Interviewer: A tyrosine at the end of a helix marks this site on the target, an adenine-specific, site-specific DNA methyltransferase.

The target sequence is MTIQSYADFLKTDLGQWLDERLPQKPDGKPDIEREQSDVVHDLLAHLAEQMIEMNKQKPALVKGFLGWLEAEILKGSVEVQKNKTKIKAFHEADFEALLEILKKNKVVPSPCPSRIRAAIQKEFNAAMEKLNPLKAQIAATDRLIDLVVYRLYGLTEREVTVVEGNEEEKRRIIS

The starting minibinder, with 63 residues and three helices, is MDERKEVVIKIMSLRRKLRNSSGDNEDLKKQLMKVLEKALEFDPYPIIFIYLIKYIIIKIYYQ

Computed backbone of the complex, before any changes:
């Protein structure tokens, strides 16, 4: 889900802040020689460092849950499991999806006893409690980087549409 | 024409395609690396390319 359009971003306090530091020539092109680019570079450096750190933290949290699952449920490596890719991507679906895979792989009974189900759900929920905010922060920071880069290089809304591959906007431009 | 703007548009388009990709995306990774190498020839240490390279390395190795 797109949180904020480029057009709406440009109207925000940060968009205005960027406008003040990234003056344009009368033809609308960036006036690179007059830019206060050092503060914009500092912003992008900060956002990039946050992205790098978050993308290190995410695999660590994923491995934490999978390690528990391997020890307590699978009694072995996830690497030998059918549907291992979906198991490793447990955080992209809900608990019921994971439980169905585990039933299909016969690593839990079908129907799954309430005690076993509750144990898995507890660990899944604990992992997701940390992963969900982290994933949201990654997405938001990634979007902000895009928007700042678009403004830094003076992309028009039409050019951003091409970059982002909006199917509705592509049809309007082509036709 | 601003050649840096055209290169940035290509980078951002490929980055978005790679971000939204599911499954094998080796061709997209190769295309992005080629455009990044071309970009470094224009301006060896542009701030945007330094951060995009770091981000792509993390994405390649930690996905």
């Amino acid at each position: 889900m797109t949180i904020q359009s480029y057009a709406d971003f440009l109207k925000t306090d940060l968009g205005q802040w960027l406008d003040e530091r990234l003056p344009q020539k009368p033809d609308g092109k960036p006036d690179i020689e007059r830019e206060q680019s050092d503060v914009v570079h500092d912003l992008l450096a900060h956002l990039a460092e946050q992205m790098i750190e978050m993308n290190k933290q995410k695999p660590a949290l994923v491995k934490g849950f999978l390690g528990w699952l391997e020890a307590e449920i699978l009694k072995g490596s996830v690497e030998v499991q059918k549907n291992k890719t979906k198991i490793k991507a447990f955080h992209e679906a809900d608990f019921e999806a994971l439980l169905e895979i585990l039933k299909k792989n016969k690593v839990v009974p079908s129907p799954c006893p309430s005690r076993i189900r509750a144990a898995i759900q507890k660990e899944f929920n604990a992992a997701m409690e940390k992963l969900n905010p982290l994933k949201a922060q990654i997405a938001a920071t990634d979007r902000l980087i895009d928007l700042v880069v678009y403004r830094l290089y003076g992309l028009t809304e039409r050019e951003v549409t091409v970059v982002e591959g909006n199917e509705e906007e592509k049809r309007r431009i082509i036709s | 024409m601003d050649e840096r703007k055209e290169v940035v548009i290509k980078i951002m388009s490929l980055r978005r395609k790679l971000r939204n990709s599911s499954g094998d995306n080796e061709d997209l990774k190769k295309q992005l690396m080629k455009v990044l190498e071309k970009a470094l020839e224009f301006d060896p240490y542009p701030i945007i390319f330094i951060y995009l390279i770091k981000y792509i390395i993390i994405k390649i190795y930690y996905q």

How do they meet?

Designer: The binder's first helix runs from the target's Tyr153 toward its acidic Asp142 and Asp146, while the third lies against target Ala45 through Asn55. All structures and outcomes here are computed, not measured, so real binding may differ. Numbered three-letter names always mean target residues; substitutions and positions belong to the binder.

Interviewer: In V8I+Y45Q+L52F, only the original valine has a steady partner, Tyr153. Is this candidate predicted to improve on the start?

Designer: Yes, an improvement, and it becomes the baseline for further substitutions. Isoleucine keeps Tyr153, the loop glutamine hydrogen-bonds to His41, and the third-helix phenylalanine reaches Ile145. Broader coverage probably helps, though no substitution can be credited alone.

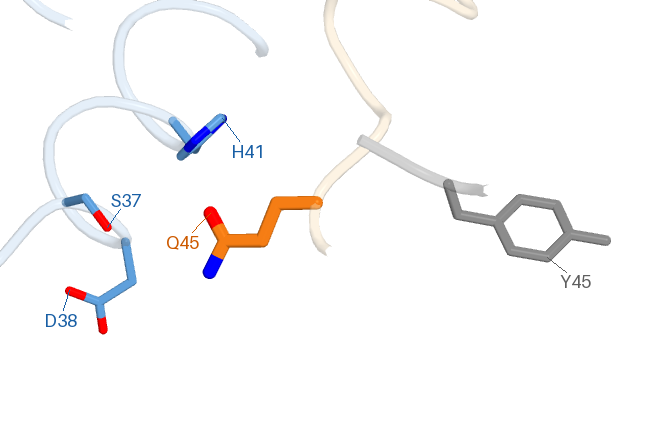
Y45Q is shown near target Asp38 and His41, with the old side chain gray, the new one orange and target residues blue. Each close-up shows one of several predicted models, with close polar atoms joined by dashes; the text goes by what most predictions agree on, which may be fewer bonds.

Interviewer: K5R+I9Y+R15K+R16A changes the first helix. Positions 5 and 9 touch Leu155 and Glu159, 15 pairs with both aspartates, and 16 rests on Val163 and Glu164. Is the modelled binder stickier?

Designer: No, far less sticky in the prediction, so the baseline stays. The salt bridges survive, but tyrosine misses Leu155 and alanine only grazes its partners. Poorer packing may be responsible.

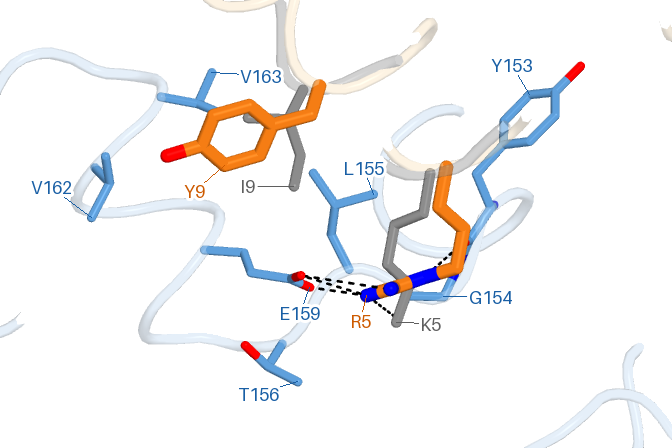
K5R and I9Y appear with target Leu155, Glu159 and Val163.

Interviewer: In S13T+R15K+K17M, the serine brushes Val163, the arginine pairs with the aspartates, and position 17 has no steady contact. Where does this candidate land?

Designer: On par in the prediction, and it is not kept. Lysine preserves both salt bridges, while threonine and methionine reach Lys170 and Ile174. Extra contact at this edge brings no evident net gain.

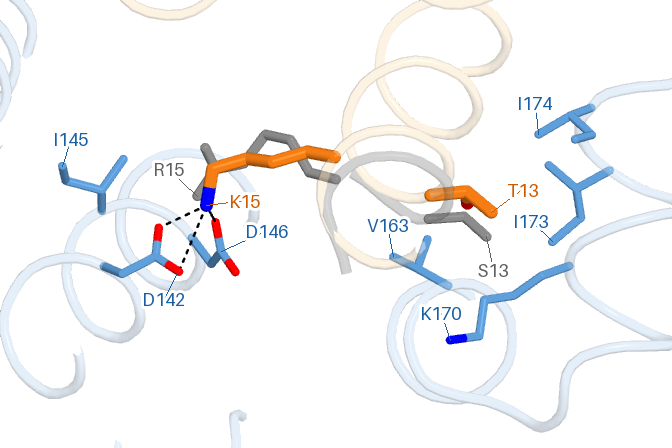
R15K and S13T appear with target Asp142, Asp146, Lys170 and Ile174.

Interviewer: R15K+A39L+P46A combines that arginine swap with second-helix and loop positions lacking steady contacts. Is predicted binding tighter or looser?

Designer: Tighter by prediction, making this the baseline. The binder shifts, leucine meets Tyr153, and the loop aspartate at 43 hydrogen-bonds to His41. Alanine skims both, and lysine keeps the salt bridges. Enclosing Tyr153 more fully plausibly explains the gain.

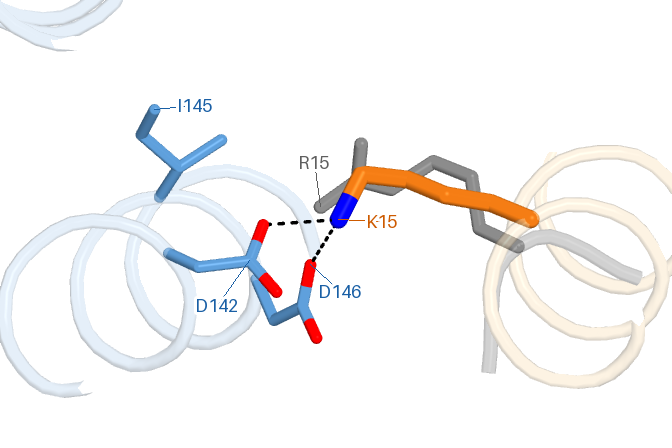
R15K is shown beside target Asp142, Ile145 and Asp146.

Interviewer: Y55F+I60V alters third-helix residues touching Ile52 and Asn55, respectively. Is the binder expected to attach better?

Designer: Yes, it is expected to attach better, and both carry forward. Phenylalanine lies against Ile52, Asn55 and Lys56, while valine makes no steady contact. A ring without the hydroxyl may suit the carbon-rich surface around Ile52.

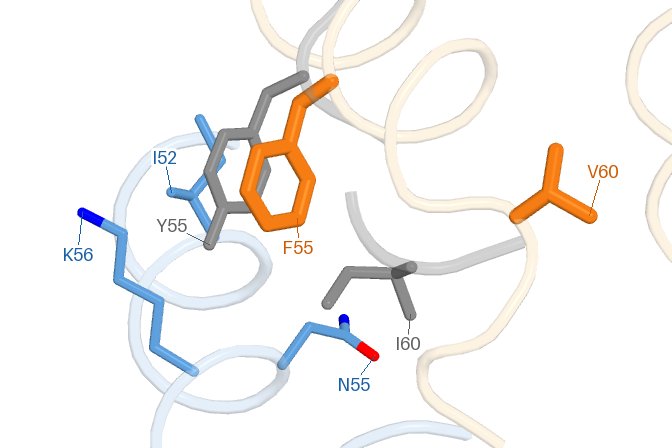
Y55F and I60V appear with target Ile52, Asn55 and Lys56.

Interviewer: Before I8L+K10G+S13Q+K15Y, position 8 touches Tyr153 and Leu155, 10 is free, 13 grazes Val162 and Val163, and 15 bridges the aspartates. Is an improvement predicted?

Designer: No, a large step backward. Leucine trades Leu155 for Val149, and glutamine bonds to the Val162 backbone. Tyrosine hydrogen-bonds to Asp142 but cannot form salt bridges. That loss probably hurts, and glycine may loosen the helix.

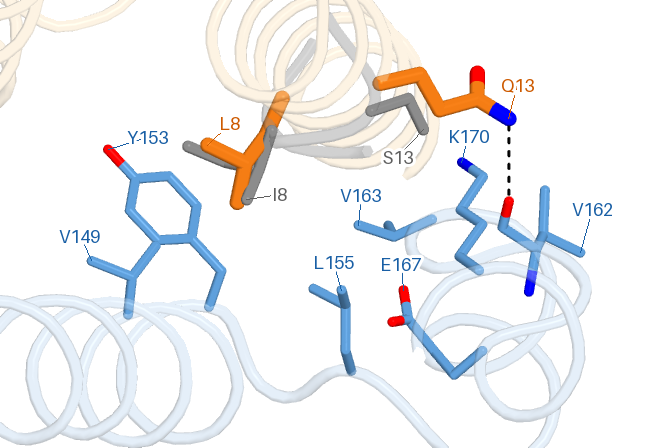
I8L and S13Q appear with target Val149, Tyr153, Leu155 and Val162.

Interviewer: K5Y+R16L+L39W+Q63W replaces the partners of Glu159, Glu164 and Tyr153, plus a terminal residue that hardly meets the target. Does that make it stickier?

Designer: No, it is predicted to be far less sticky. No reliable bound arrangement emerges, so contacts cannot explain why. Removing positive charges beside an acidic surface is one possibility.

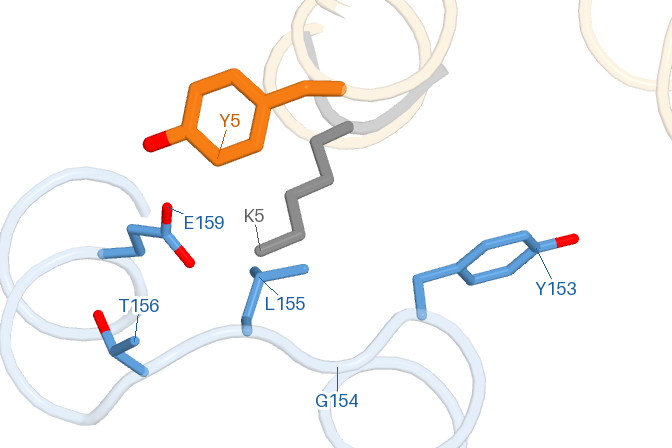
K5Y is shown with target Tyr153, Gly154 and Glu159.

Interviewer: In S13T+N25P+L40Y+K59E, the serine skims Val162 and Val163, and the others lack steady partners. Where does it land against the baseline?

Designer: Above it in the prediction, so all four are kept. Their contacts are unchanged, although the arginine at 16 gains a hydrogen bond to the Val163 backbone. The substituted residues' contacts do not explain the gain, which may be indirect.

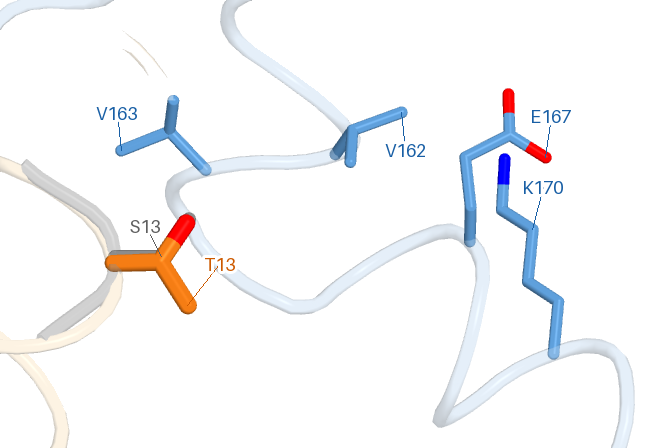
S13T is shown near target Val162 and Val163.

Interviewer: R16Q+A46G+I48D+F52Y replaces that arginine, an alanine grazing His41, an isoleucine on Ala45, and a phenylalanine now among Ala48, Met51, Ile52 and Ile145. Tighter or looser?

Designer: Much looser, as computed. Glutamine loses the backbone bond, glycine scarcely meets His41, aspartate stays on Ala45, and tyrosine gives up Ile52 while bonding to Asp142. Adding charge and polarity against a nonpolar patch is probably costly.

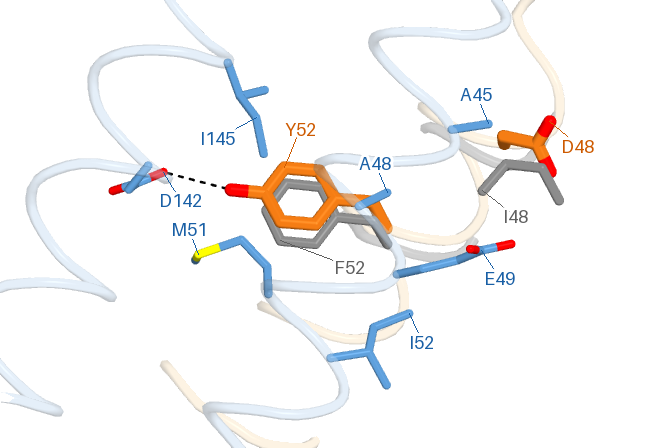
F52Y and I48D appear with target Ala45, Met51, Ile52 and Asp142.

Interviewer: For M12I+T13Y+I56L, methionine sits among Asp146, Val149, Tyr150 and Val163, threonine brushes Val162 and Val163, and isoleucine touches Asn55. Does the binder attach better afterward?

Designer: No, about as before in the model, so the baseline stands. Isoleucine at 12 keeps the same partners, tyrosine reaches Lys170 and Ile174, and leucine eases off Asn55. Position 16 loses its backbone bond, so gains and losses may cancel.

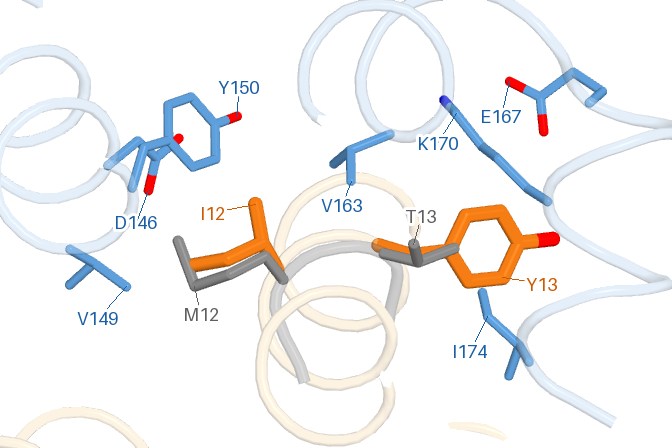
M12I and T13Y appear with target Val149, Tyr150, Lys170 and Ile174.

Interviewer: Before F49W+F55W+V60A, position 49 contacts Leu44, Ile145 and Val149, 55 covers Ile52 and Lys56, and 60 now touches Asn55. Is this a predicted improvement?

Designer: No, a step backward. Tryptophan at 49 exchanges Ile145 for Tyr153, the one at 55 loses Lys56, and alanine leaves Asn55. The larger rings seem to fit this face less well.

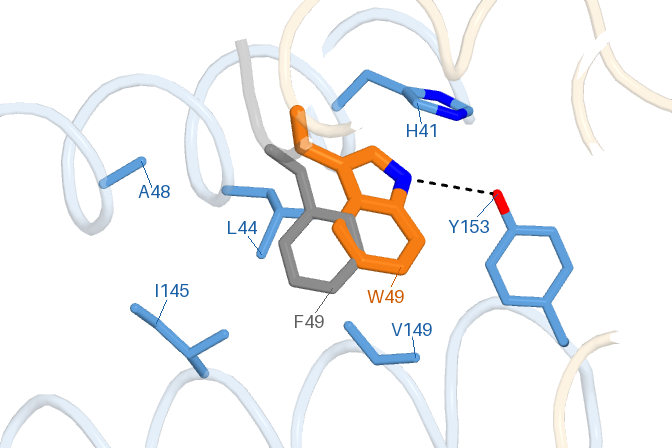
F49W is shown with target Leu44, Ile145, Val149 and Tyr153.

Interviewer: R16K+A46L changes the arginine on Val163 and Glu164 and the loop alanine skimming His41 and Tyr153. Is the result stickier?

Designer: No, less sticky by prediction. Lysine loses the backbone bond and sits near the like-charged Arg143. Leucine settles against His41, Leu44 and Tyr153, but positions 39 and 42 lose Tyr153, suggesting that it displaces useful neighbors.

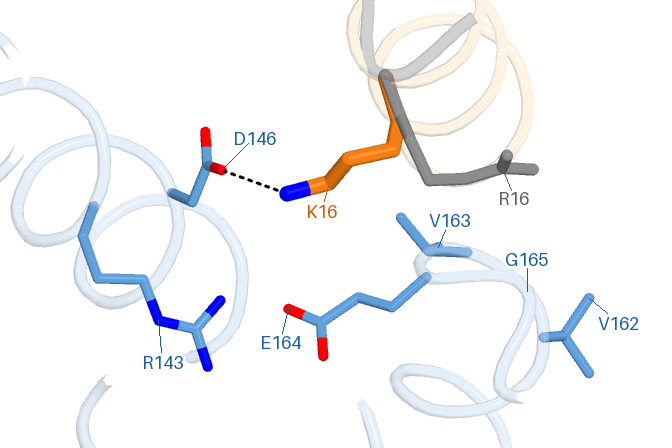
R16K is shown with target Arg143, Val163 and Glu164.

Interviewer: K5M+D43E+F52K replaces the lysine holding Gly154 and Glu159, the aspartate bonded to His41 and Tyr153, and the phenylalanine in the Met51 patch. Where does it land?

Designer: Far below the baseline in the prediction. Methionine touches Glu159 without a salt bridge, and glutamate keeps only Tyr153. The new lysine pairs with Glu49 but abandons Met51, Ile52 and Ile145. That pairing apparently cannot repay the combined losses.

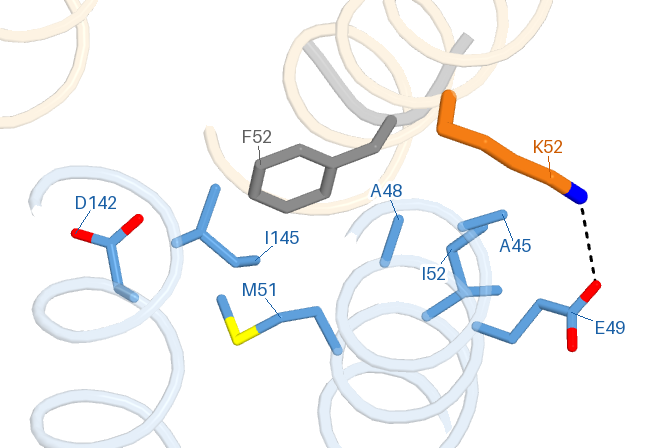
F52K is shown with target Glu49, Met51, Ile52 and Ile145.

Interviewer: I8A+M12V shrinks the side chain on Tyr153 and Leu155 and the one among Asp146, Val149, Tyr150 and Val163. Is binding tighter or looser?

Designer: Far looser, as modelled. Alanine retains only Tyr153, valine only Tyr150 and Val163, and position 9 also loses contacts. These side chains are probably too short to fill the space beneath the first helix.

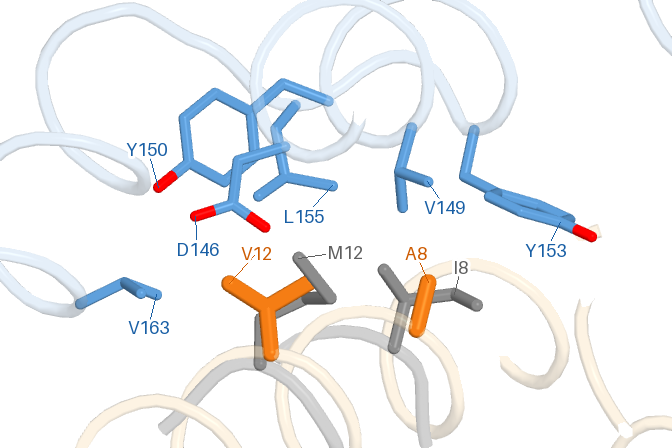
M12V and I8A appear with target Val149, Tyr150, Tyr153 and Leu155.

Interviewer: Before K5R+I9P+R16Y+F55W, position 5 pairs with Glu159, 9 touches Leu155, Glu159 and Val163, 16 bonds to Val163, and 55 covers Ile52 and Lys56. Does this candidate attach better?

Designer: No, it is predicted to attach much less well, in a shifted orientation. Arginine keeps Glu159 and tyrosine bonds to Asp146 and Glu164, but proline retains only Leu155 and tryptophan loses steady contact. Proline may also distort the helix, since it cannot donate a backbone hydrogen bond.

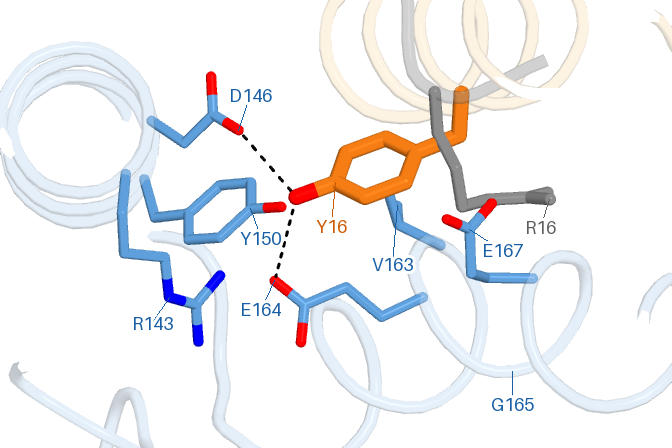
R16Y is shown with target Asp146, Val163 and Glu164.

Interviewer: I8Q+R16M+I48G replaces the isoleucine on Tyr153 and Leu155, the arginine bonded to Val163, and the isoleucine on Ala45. Is it predicted to improve on the baseline?

Designer: No, a step backward. Glutamine trades Leu155 for Val149, methionine touches Val163 and Glu164 without the hydrogen bond, and glycine hardly reaches Ala45. Thinner packing along both helices is a likely cause.

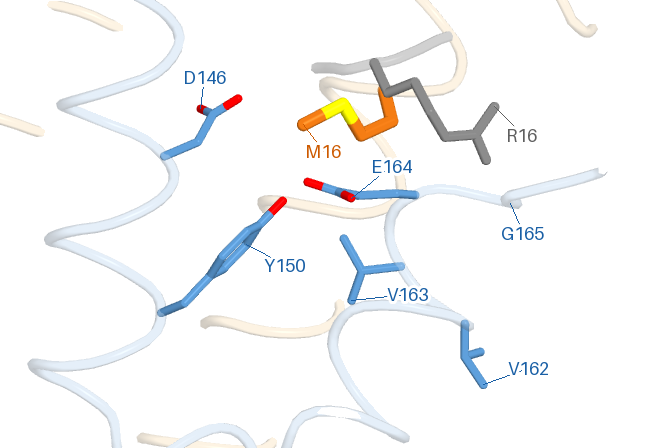
R16M is shown with target Val163 and Glu164.

Interviewer: Which design is best overall?

Designer: The one carrying V8I+S13T+R15K+N25P+A39L+L40Y+Y45Q+P46A+L52F+Y55F+K59E+I60V. It is predicted to be far better than the start, with a confidently modelled interface.

Its sequence is MDERKEVIIKIMTLKRKLRNSSGDPEDLKKQLMKVLEKLYEFDPQAIIFIYFIKFIIIEVYYQ

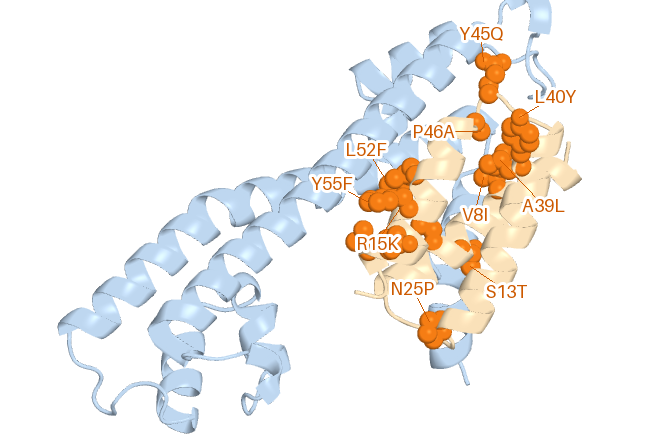
The final complex shows the target in pale blue and the binder in pale orange, with side chains that differ from the start as orange spheres.

Interviewer: What does this target want from a binder?

Designer: The predictions favor a nonpolar center flanked by positive charge. On the first helix, that means isoleucines at 8 and 9 and methionine, or perhaps isoleucine, at 12. Lysine at 5 meets Glu159, lysine at 15 and arginine at 19 meet Asp142 and Asp146, and arginine at 16 reaches the Val163 backbone.

Around Tyr153 and His41, they favor leucine at 39, phenylalanine at 42, a hydrogen-bonding aspartate at 43 and a small alanine at 46. On the third helix, isoleucine at 48 and phenylalanines at 49, 52 and 55 cover the nonpolar face.

They disfavor shrinking the central side chains or making them polar, enlarging those phenylalanines to tryptophan, removing the salt bridges, replacing the arginine at 16, and putting glycine or proline inside the contacting helices. Because substitutions come in groups, each of these preferences remains an inference.